The target is a coil-containing protein from an unclassified Caudoviricetes virus, possibly a single domain of it: MNNPIYDLDELSITWQRIVSCSKGELSNALYKGVTDKLSSNMVKYLEGYEYDIDELSKSYQRIASVSGSDHKLSKLLLSKISEQL

The starting binder is an antibody Fv with heavy and light variable domains: VH: EVQLQESGPSLVKPSQTLSLTCSVTGDSNILSIYSWIRKFPGNKLEYMGYISYFGSIFYHPSLKSRISITRDTSKNQYYLQLNSVTTEDTATYYCARGLLKYWGQGTSVTVSS VL: DIVLTQSPATLSVTPGDSVSLSCRASQSVSNRLHWYQQKSHESPRLLIKYISKRESGIPSRFSGSGSGTDFTLSINSVETEDFGMYFCQQSQSLQKTFGGGTKLEIK

Co-folded model of the target and the binder:
């Protein structure tokens, strides 16, 4: 049965693509607006919904690979993984 | 180790606002949510809602018109306001963290004239 | 609302008995089903998370099983400190819900 929860896999892939995008193709304001919105949505859903540990792990790898392990999304994903272990 | 403690009045009159505080101590700056849960007479538990460190909020739909959950991160305190209370709001109120693993000891609130 | 129905409401046993407590969900909660114990004058204590994962410090006589909509908490050889209330709880939805509880009492 399809879950109405926002797809974390899709969100993390989108984050990875936008952060990896050439900055010369987006204005600073547009880049900040898109990443802030995407970040806000991911935080909201990670805090409210439960995701399988495999999905959390994949999302962590995607976020950390482009934004580093110290990024707030990386830390939140690790926290959610730790809660399930 | 994290510890949570609820505080506030034990008696509130109908139509008034119930205000409770959850004080959080312990050295674990975990990016977590903080929830309010109440237990009615008769052992029925109701999840009231949460607030996150980042300020995102969820409220139980039946309470949405009357409930407010807020925080002061500098004091590591989380607050519950429940407006327009009735005797049906008489319960033991708990705050909890994360996947409801860490609970406060609870505070008993009676709504009575 | 996802309704969790626990049965029986009360279970009277002698220490040493083995028991099973049932929790049934009104719709699938996947593996997001957790069990709590609450003794008189105490706050709830998480026993089992995600159907079958025992929390640190929980005795091995407690175990959980089930899937989807039907879940069971088992206590092998009940001890005197085990008497009290037991609740299931689902975290599949934002609106977390608890079952009505099973009271485990001495016969």
């Amino acid at each position: 049965m399809n879950n109405p929860i926002y797809d974390l896999d899709e969100l993390s892939i989108t984050w990875q693509r936008i952060v990896s995008c050439s900055k010369g193709e987006l204005s600073n304001a547009l880049y900040k607006g898109v990443t802030d919105k995407l970040s806000s949505n991911m935080v909201k859903y990670l805090e409210g919904y439960e995701y399988d540990i495999d999905e959390l792990s994949k999302s962590y790898q995607r976020i950390a690979s482009v934004s580093g392990s110290d990024h707030k999304l990386s830390k939140l994903l690790l926290s959610k993984i730790s809660e399930q272990l | 180790e994290v510890q949570l403690q609820e505080s506030g009045p034990s008696l509130v009159k109908p139509s008034q606002t119930l205000s409770l505080t959850c004080s959080v101590t312990g050295d674990s700056n975990i990016l977590s949510i903080y929830s309010w849960i109440r237990k009615f007479p008769g052992n029925k538990l109701e999840y009231m809602g949460y607030i996150s460190y980042f300020g995102s909020i969820f409220y139980h739909p039946s309470l949405k018109s009357r409930i407010s959950i807020t925080r002061d991160t500098s004091k590591n305190q989380y607050y519950l306001q429940l407006n327009s209370v009735t005797t049906e709001d008489t319960a033991t109120y708990y705050c909890a963290r994360g996947l409801l693993k860490y609970w406060g000891q609870g505070t008993s609130v009676t709504v009575s004239s | 609302d996802i309704v969790l129905t626990q049965s029986p409401a009360t279970l009277s046993v002698t220490p040493g008995d083995s028991v099973s407590l049932s929790c049934r969900a009104s719709q699938s909660v996947s593996n997001r089903l957790h069990w709590y114990q609450q003794k008189s004058h105490e706050s709830p204590r998480l026993l089992i998370k995600y159907i079958s994962k025992r929390e640190s410090g929980i005795p091995s006589r407690f175990s959980g099983s089930g899937s989807g909509t039907d879940f069971t908490l088992s206590i092998n050889s009940v001890e005197t400190e085990d008497f009290g209330m037991y609740f299931c709880q689902q975290s599949q939805s934002l609106q977390k819900t608890f079952g009505g509880g099973t009271k485990l009492e001495i016969k």

The site is largely helical. It takes in target residues Val43, Lys44, Glu47 and Gly48, a loop from Tyr49 to Asp52, the helical residues Ile53 and Glu55, and a later stretch from Lys72 to Gln84, with Asn3 and Ile5 near the amino terminus. Numbering runs sequentially along each chain and follows no antibody scheme. Binder residues are always marked heavy or light, and unmarked residues belong to the target.

All structures and effects described here come from prediction, not measurement, and real binding may differ. Each design is made from, and compared with, the best one so far, called the template. The first template is the starting Fv, which has no reliable placement on the target.

The first design makes the edit light R32S in CDR-L1, where the arginine has no contacts that can yet be assigned. The predicted effect is negative. Replacing a long, charged side chain with a short hydroxyl leaves the placement uncertain, so no contact explains the decline.

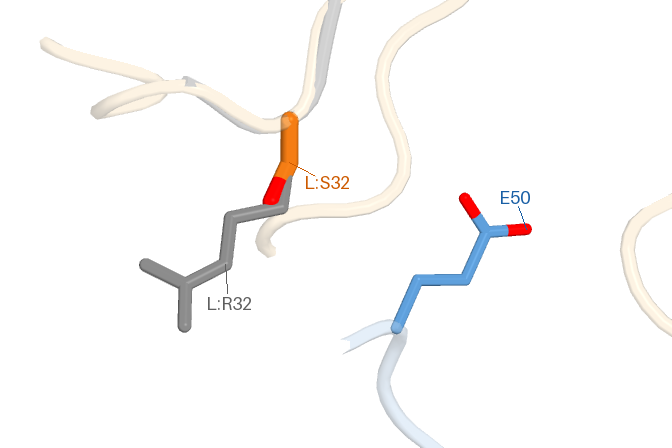
Light R32S near target Glu50, with the old binder laid onto the new pose; in the close-ups, old side chains are gray, new ones orange and target residues blue. Only one of the repeated predictions is pictured each time, with dashes for its possible hydrogen bonds; the text goes by what most predictions agree on, which may be fewer bonds.

The next design pairs light R32N with light L94Y in CDR-L3, again without known partners for the old residues. Here too the predicted effect is negative. The complex remains ill defined, and the influence of the amide cannot be separated from that of the ring. The starting Fv stays as the template.

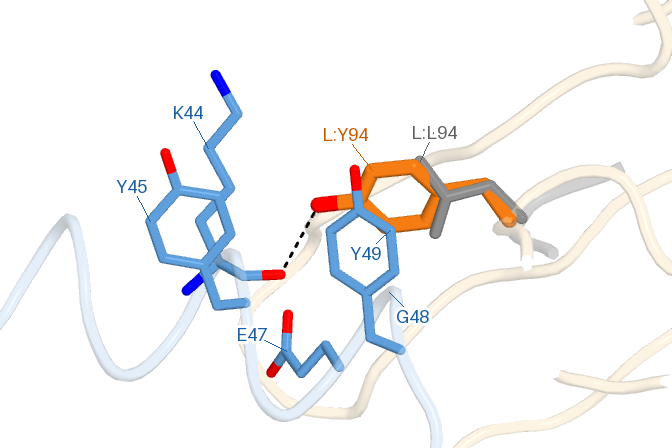
Light L94Y with target Lys44, Tyr45, Glu47, Gly48 and Tyr49.

On the heavy chain, L31Y in CDR-H1 and F54Y in CDR-H2 replace hydrophobic residues whose partners are likewise unknown. The predicted effect is positive, and this design becomes the template. A defined interface now appears. Heavy Tyr31 rests against Leu76 and Ser79, and its backbone hydrogen-bonds to Lys80. Heavy Tyr54 lies across Val43, Glu47, Lys72 and Leu76, with a bond from its backbone to Glu47. Broad rings plausibly suit this surface of aliphatic groups and long charged side chains, though neither edit can be credited alone.

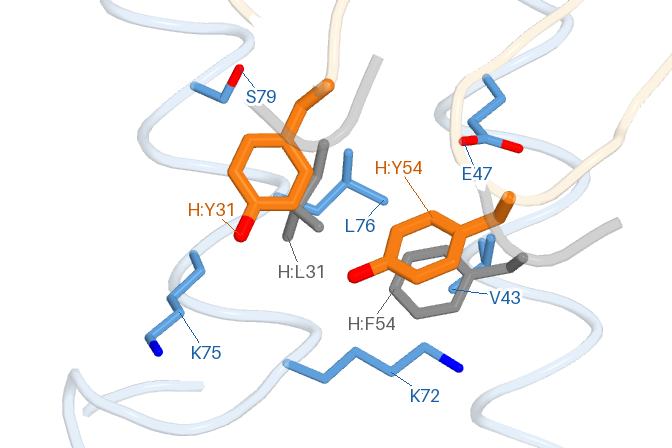
Heavy L31Y and F54Y with target Val43, Glu47, Lys72, Lys75, Leu76 and Ser79.

Heavy S32R and light Y50E come next. Heavy Ser32 hydrogen-bonds to Glu83, while light Tyr50, in CDR-L2, lies against Tyr51 and Asp52 and bonds to the Tyr51 backbone. Together they have a strongly negative predicted effect. The Fv loses its defined placement. Arginine may be too long for the serine's position, and glutamate probably meets repulsion from the acidic loop while giving up the ring's surface.

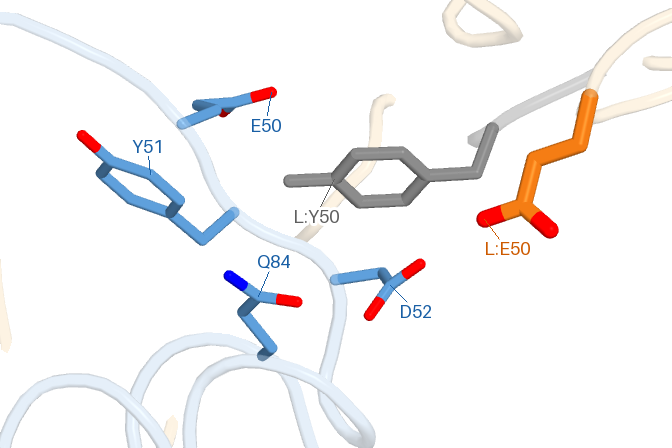
Light Y50E with target Glu50, Tyr51, Asp52 and Gln84.

In CDR-L3, the edits light S91H and light L94F change a serine that touches and hydrogen-bonds to Glu50 and a leucine that rests on Gly48 and Tyr49. The predicted effect is negative, and the template is kept. The new side chains cannot be located reliably against the target. Both are larger than those they replace, so crowding is a possible cause.

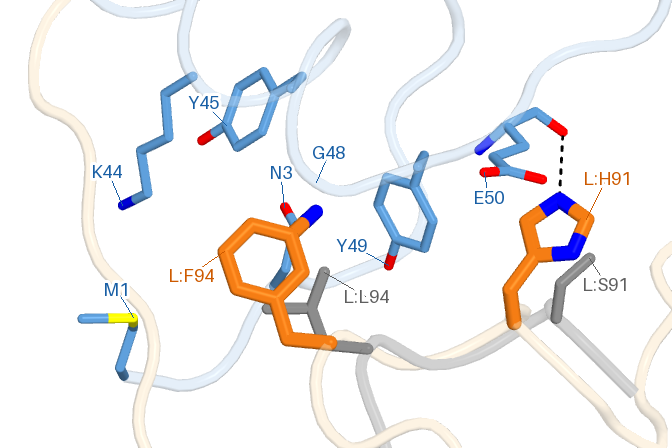
Light S91H and L94F with target residues including Gly48, Tyr49 and Glu50.

Another design combines heavy Y54K with heavy S56N. Heavy Tyr54 covers the patch between Val43 and Leu76, and heavy Ser56 hydrogen-bonds to Glu47. A large negative effect is predicted. The placement again becomes uncertain. Lysine might seem a good partner for Glu47, but it lacks the flat ring and would bring positive charge toward Lys72. The asparagine's part cannot be judged from this pair.

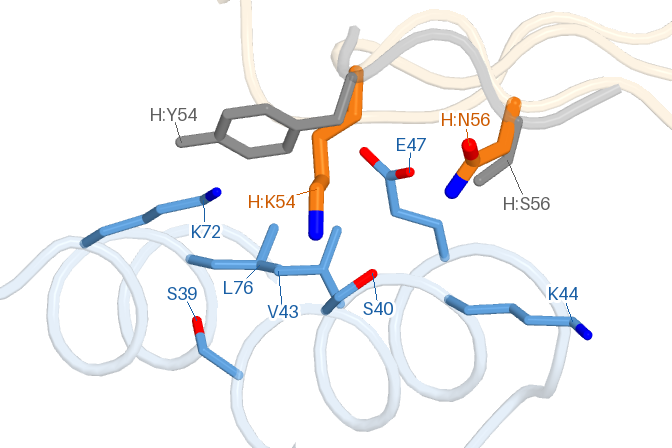
Heavy Y54K and S56N, laid onto the earlier design's pose, with target residues including Val43, Lys44, Glu47, Lys72 and Leu76.

Heavy S56N is then paired with heavy I33T in CDR-H1. Heavy Ile33 only grazes Glu47 and Lys80, and heavy Ser56 has its bond to Glu47. The predicted effect is strongly positive, and both edits enter the template. Heavy Thr33 hydrogen-bonds to the Glu47 backbone, while heavy Asn56 keeps a bond to Glu47 and reaches Lys44. Further bonds form from the heavy Tyr53 backbone to Glu47 and from light Lys96 to the Gly48 backbone. A polar group in place of a poorly engaged isoleucine probably helps the loops settle around this helix end. Because asparagine is accommodated here, the lysine becomes the likelier cause of the previous decline.

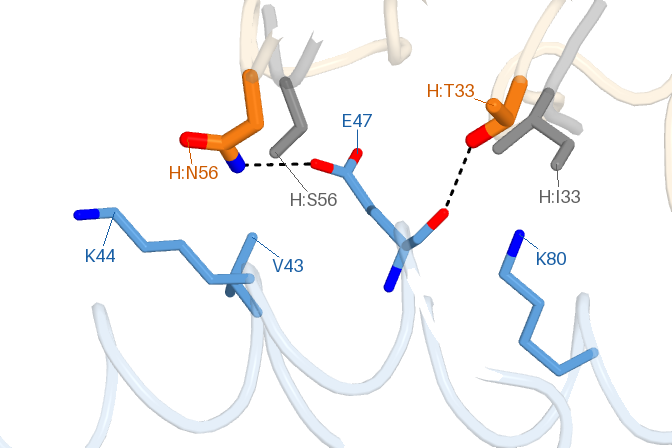
Heavy I33T and S56N with target Val43, Lys44, Glu47 and Lys80.

The following design carries heavy Y31F and light Q92M. Heavy Tyr31 rests on Leu76 and Ser79, whereas light Gln92 just brushes Tyr49. The predicted effect is neutral, so the template stands. Heavy Phe31 keeps the same partners, suggesting that the ring matters more than its hydroxyl. Light Met92 touches Ile5 and forms a main-chain hydrogen bond with it, but light Arg32 loses contact with Glu50, which may offset the gain.

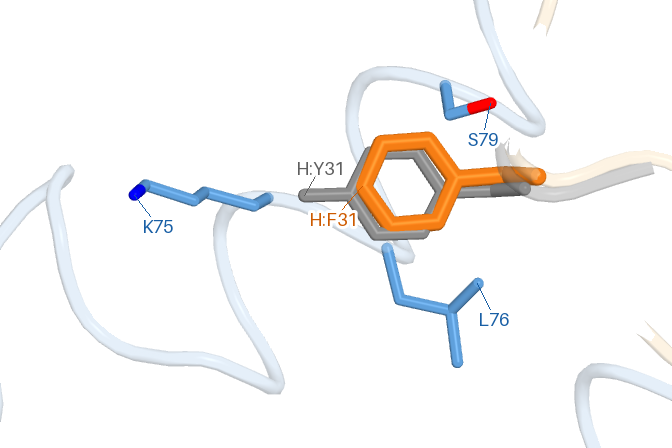
Heavy Y31F with target Lys75, Leu76 and Ser79.

Heavy Y50M and heavy Y53N alter two tyrosines of CDR-H2. The first lies against Gly48, and the second bonds to Glu47 through its backbone. For this pair the predicted effect is strongly negative. Heavy Met50 makes only glancing contact with Glu47 and Gly48, and heavy Asn53 hardly reaches Glu47. Glycine exposes a flat piece of helix that a ring can cover well. The lost backbone bond also suggests that a side-chain edit can shift the loop beneath it.

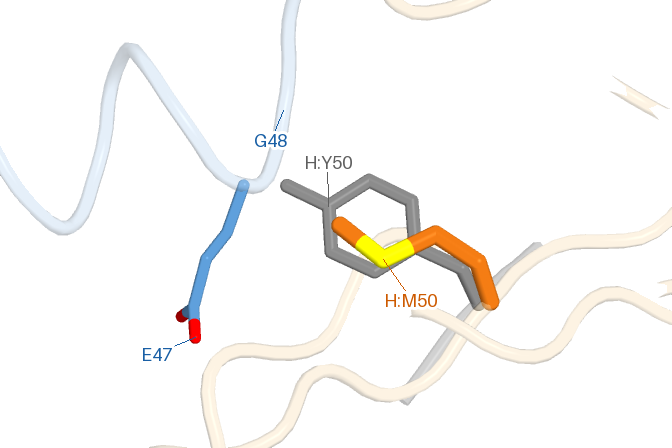
Heavy Y50M with target Glu47 and Gly48.

Heavy L99R, in CDR-H3, and light S91D put charges at positions that both touch Glu50 in the template. The predicted effect is negative by a wide margin. Heavy Arg99 does gain hydrogen bonds to Gln84 and the Tyr51 backbone, and light Tyr50 gains one to the Asp52 backbone. However, light Asp91 sits against the like-charged Glu50. Light Asn31 also loses its bond to Asp52, light Lys49 its bond to the Gln84 backbone, and light Arg32 its contact with Glu50. Repulsion or added bulk probably disturbs the light chain's fit by more than the new bonds repay.

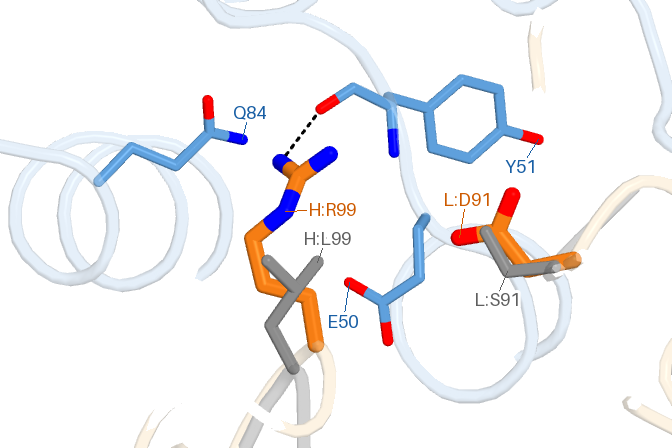
Heavy L99R and light S91D with target Glu50, Tyr51 and Gln84.

Heavy Y54F and light Y50F each remove a hydroxyl. Heavy Tyr54 touches Val43, Glu47 and Lys72. Light Tyr50 spans Glu50, Tyr51, Asp52 and Gln84, bonding to Gln84 and the Tyr51 backbone. Little or no effect is predicted, and the tyrosines are retained. Both phenylalanines keep most of the packing, although the hydrogen bonds at these positions disappear and light Arg32 leaves Glu50. The rings therefore seem to do most of the work, which hints that heavy L31Y mattered more than heavy F54Y when they arrived together.

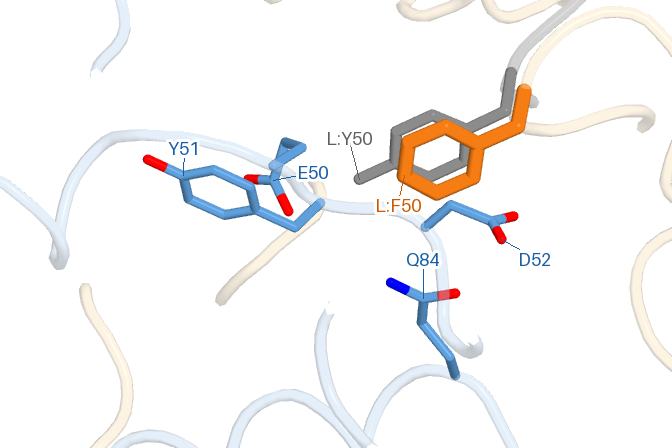
Light Y50F with target Glu50, Tyr51, Asp52 and Gln84.

The single edit heavy T33R replaces the threonine that bonds to the Glu47 backbone. Its predicted effect is neutral, leaving the template unchanged. Heavy Arg33 preserves that bond, adds one to the Gly48 backbone and forms a salt bridge with Glu50. The cost of ordering and desolvating a long, charged side chain may cancel these additions. What threonine and arginine share, and isoleucine lacks, is the ability to donate a hydrogen bond.

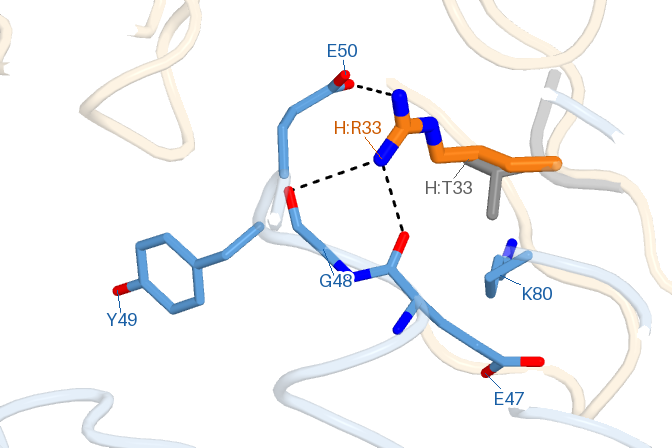
Heavy T33R with target Glu47, Gly48, Tyr49, Glu50 and Lys80.

Light Y50E is now combined with light K96E. Light Tyr50 covers the loop from Glu50 to Asp52 along with Gln84, and light Lys96 bonds to the Gly48 backbone. The predicted effect is strongly negative. No dependable arrangement of the complex remains. The likely reason is that added carboxylates face an already acidic surface, at the expense of a ring and a hydrogen-bond donor. Both designs containing light Y50E fare badly, but neither isolates it.

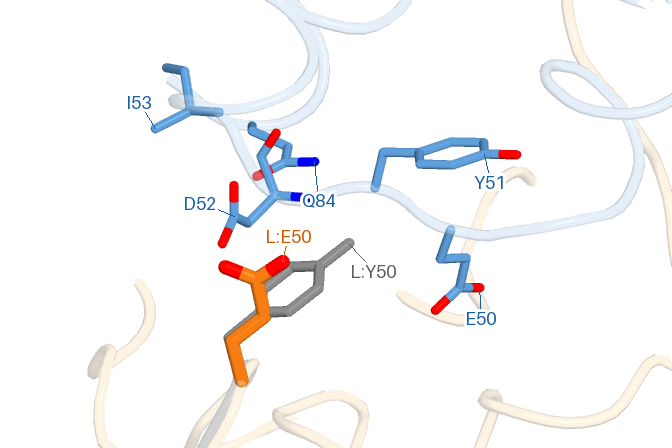
Light Y50E, laid onto the earlier design's pose, with target Glu50, Tyr51, Asp52, Ile53 and Gln84.

Light S91A is made on its own. In the current template, light Ser91 touches Glu50 but no longer hydrogen-bonds to it. A positive effect is predicted, and the alanine is carried forward. Light Ala91 touches the same residue, so the contacts do not explain the gain. Perhaps a methyl group fits this spot without the cost of burying an unpaired hydroxyl. A preference for a small, uncharged side chain would also fit the designs containing histidine and aspartate here.

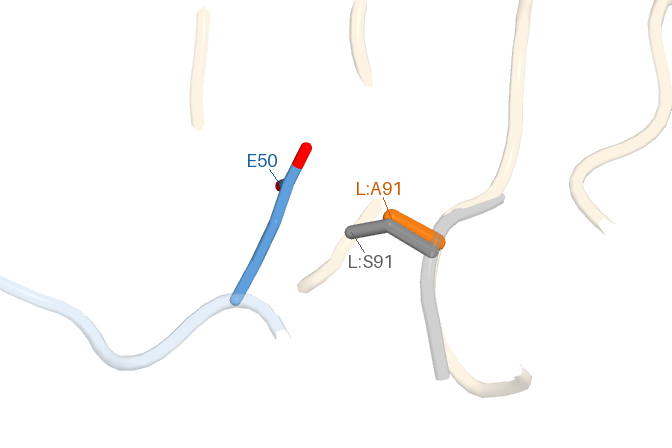
Light S91A with target Glu50.

Heavy Y31R and light R32Y exchange ring and charge in opposite directions. Heavy Tyr31 lies along Lys75, Leu76 and Ser79. Light Arg32 touches Ile5, bonds to the Glu50 backbone and forms a salt bridge with Glu55. The predicted effect is large and negative. Heavy Arg31 keeps the old neighbors but brings positive charge close to Lys75. Light Tyr32 rests on Glu50 and Tyr51 without the salt bridge. Light Asn31 and light Tyr50 both lose hold of Asp52, and light Tyr50 trades its bond to the Tyr51 backbone for one to Glu50. Heavy Tyr54 gains contact with Leu76, but poorer charge matching on both chains probably dominates.

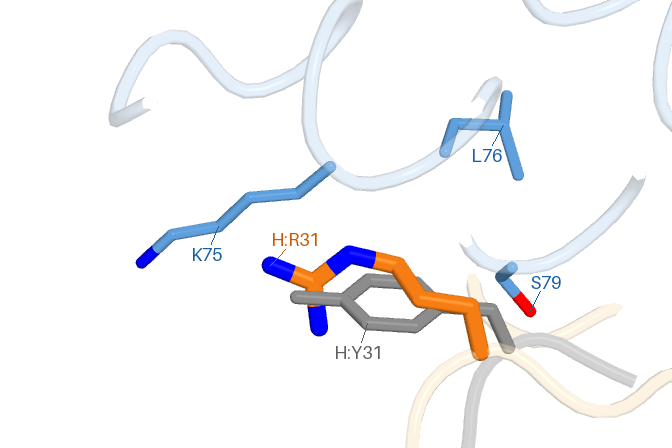
Heavy Y31R with target Lys75, Leu76 and Ser79.

The best design carries heavy L31Y, I33T, F54Y and S56N together with light S91A. It has a confidently modelled interface and a strongly positive predicted effect relative to the start: VH: EVQLQESGPSLVKPSQTLSLTCSVTGDSNIYSTYSWIRKFPGNKLEYMGYISYYGNIFYHPSLKSRISITRDTSKNQYYLQLNSVTTEDTATYYCARGLLKYWGQGTSVTVSS VL: DIVLTQSPATLSVTPGDSVSLSCRASQSVSNRLHWYQQKSHESPRLLIKYISKRESGIPSRFSGSGSGTDFTLSINSVETEDFGMYFCQQAQSLQKTFGGGTKLEIK

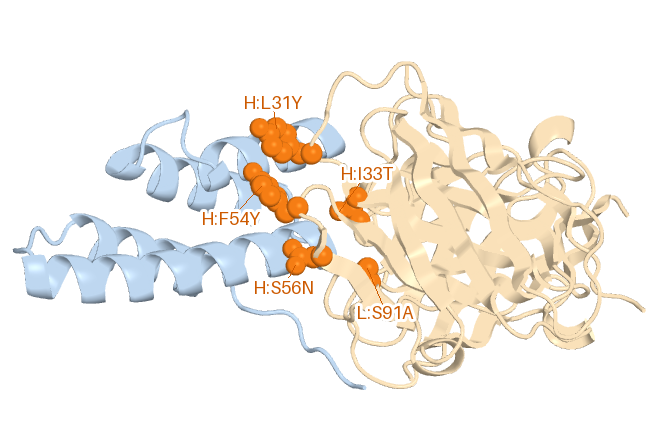
The whole final complex, with the target pale blue, the binder pale orange and side chains that differ from the start shown as orange spheres.

Against this target, the predictions favor aromatic rings at heavy 31, over Lys75, Leu76 and Ser79, at heavy 54, over Val43 and Lys72, and at light 50, against the loop around Asp52. Phenylalanine appears to serve about as well as tyrosine at these positions. They also favor keeping the tyrosines at heavy 50 and 53, beside Gly48 and Glu47.

Glu47 is the polar center of the modelled interface, engaged by a hydrogen-bond donor at heavy 33, by heavy Ser52 and Asn56, and by the CDR-H2 backbone. Around Glu50, the preferred residues are a small alanine at light 91, leucine at heavy 99 and arginine at light 32, which also reaches Glu55. The best design also keeps heavy Ser32 bonded to Glu83 and light Leu94 against Gly48 and Tyr49.

Although the evidence comes from paired edits, the predictions disfavor acidic side chains near Glu50 and Asp52, basic ones near Lys72 and Lys75, and added bulk at light 91 and 94. Extra hydrogen bonds or salt bridges are not in themselves expected to improve binding, especially when they displace contacts already in place.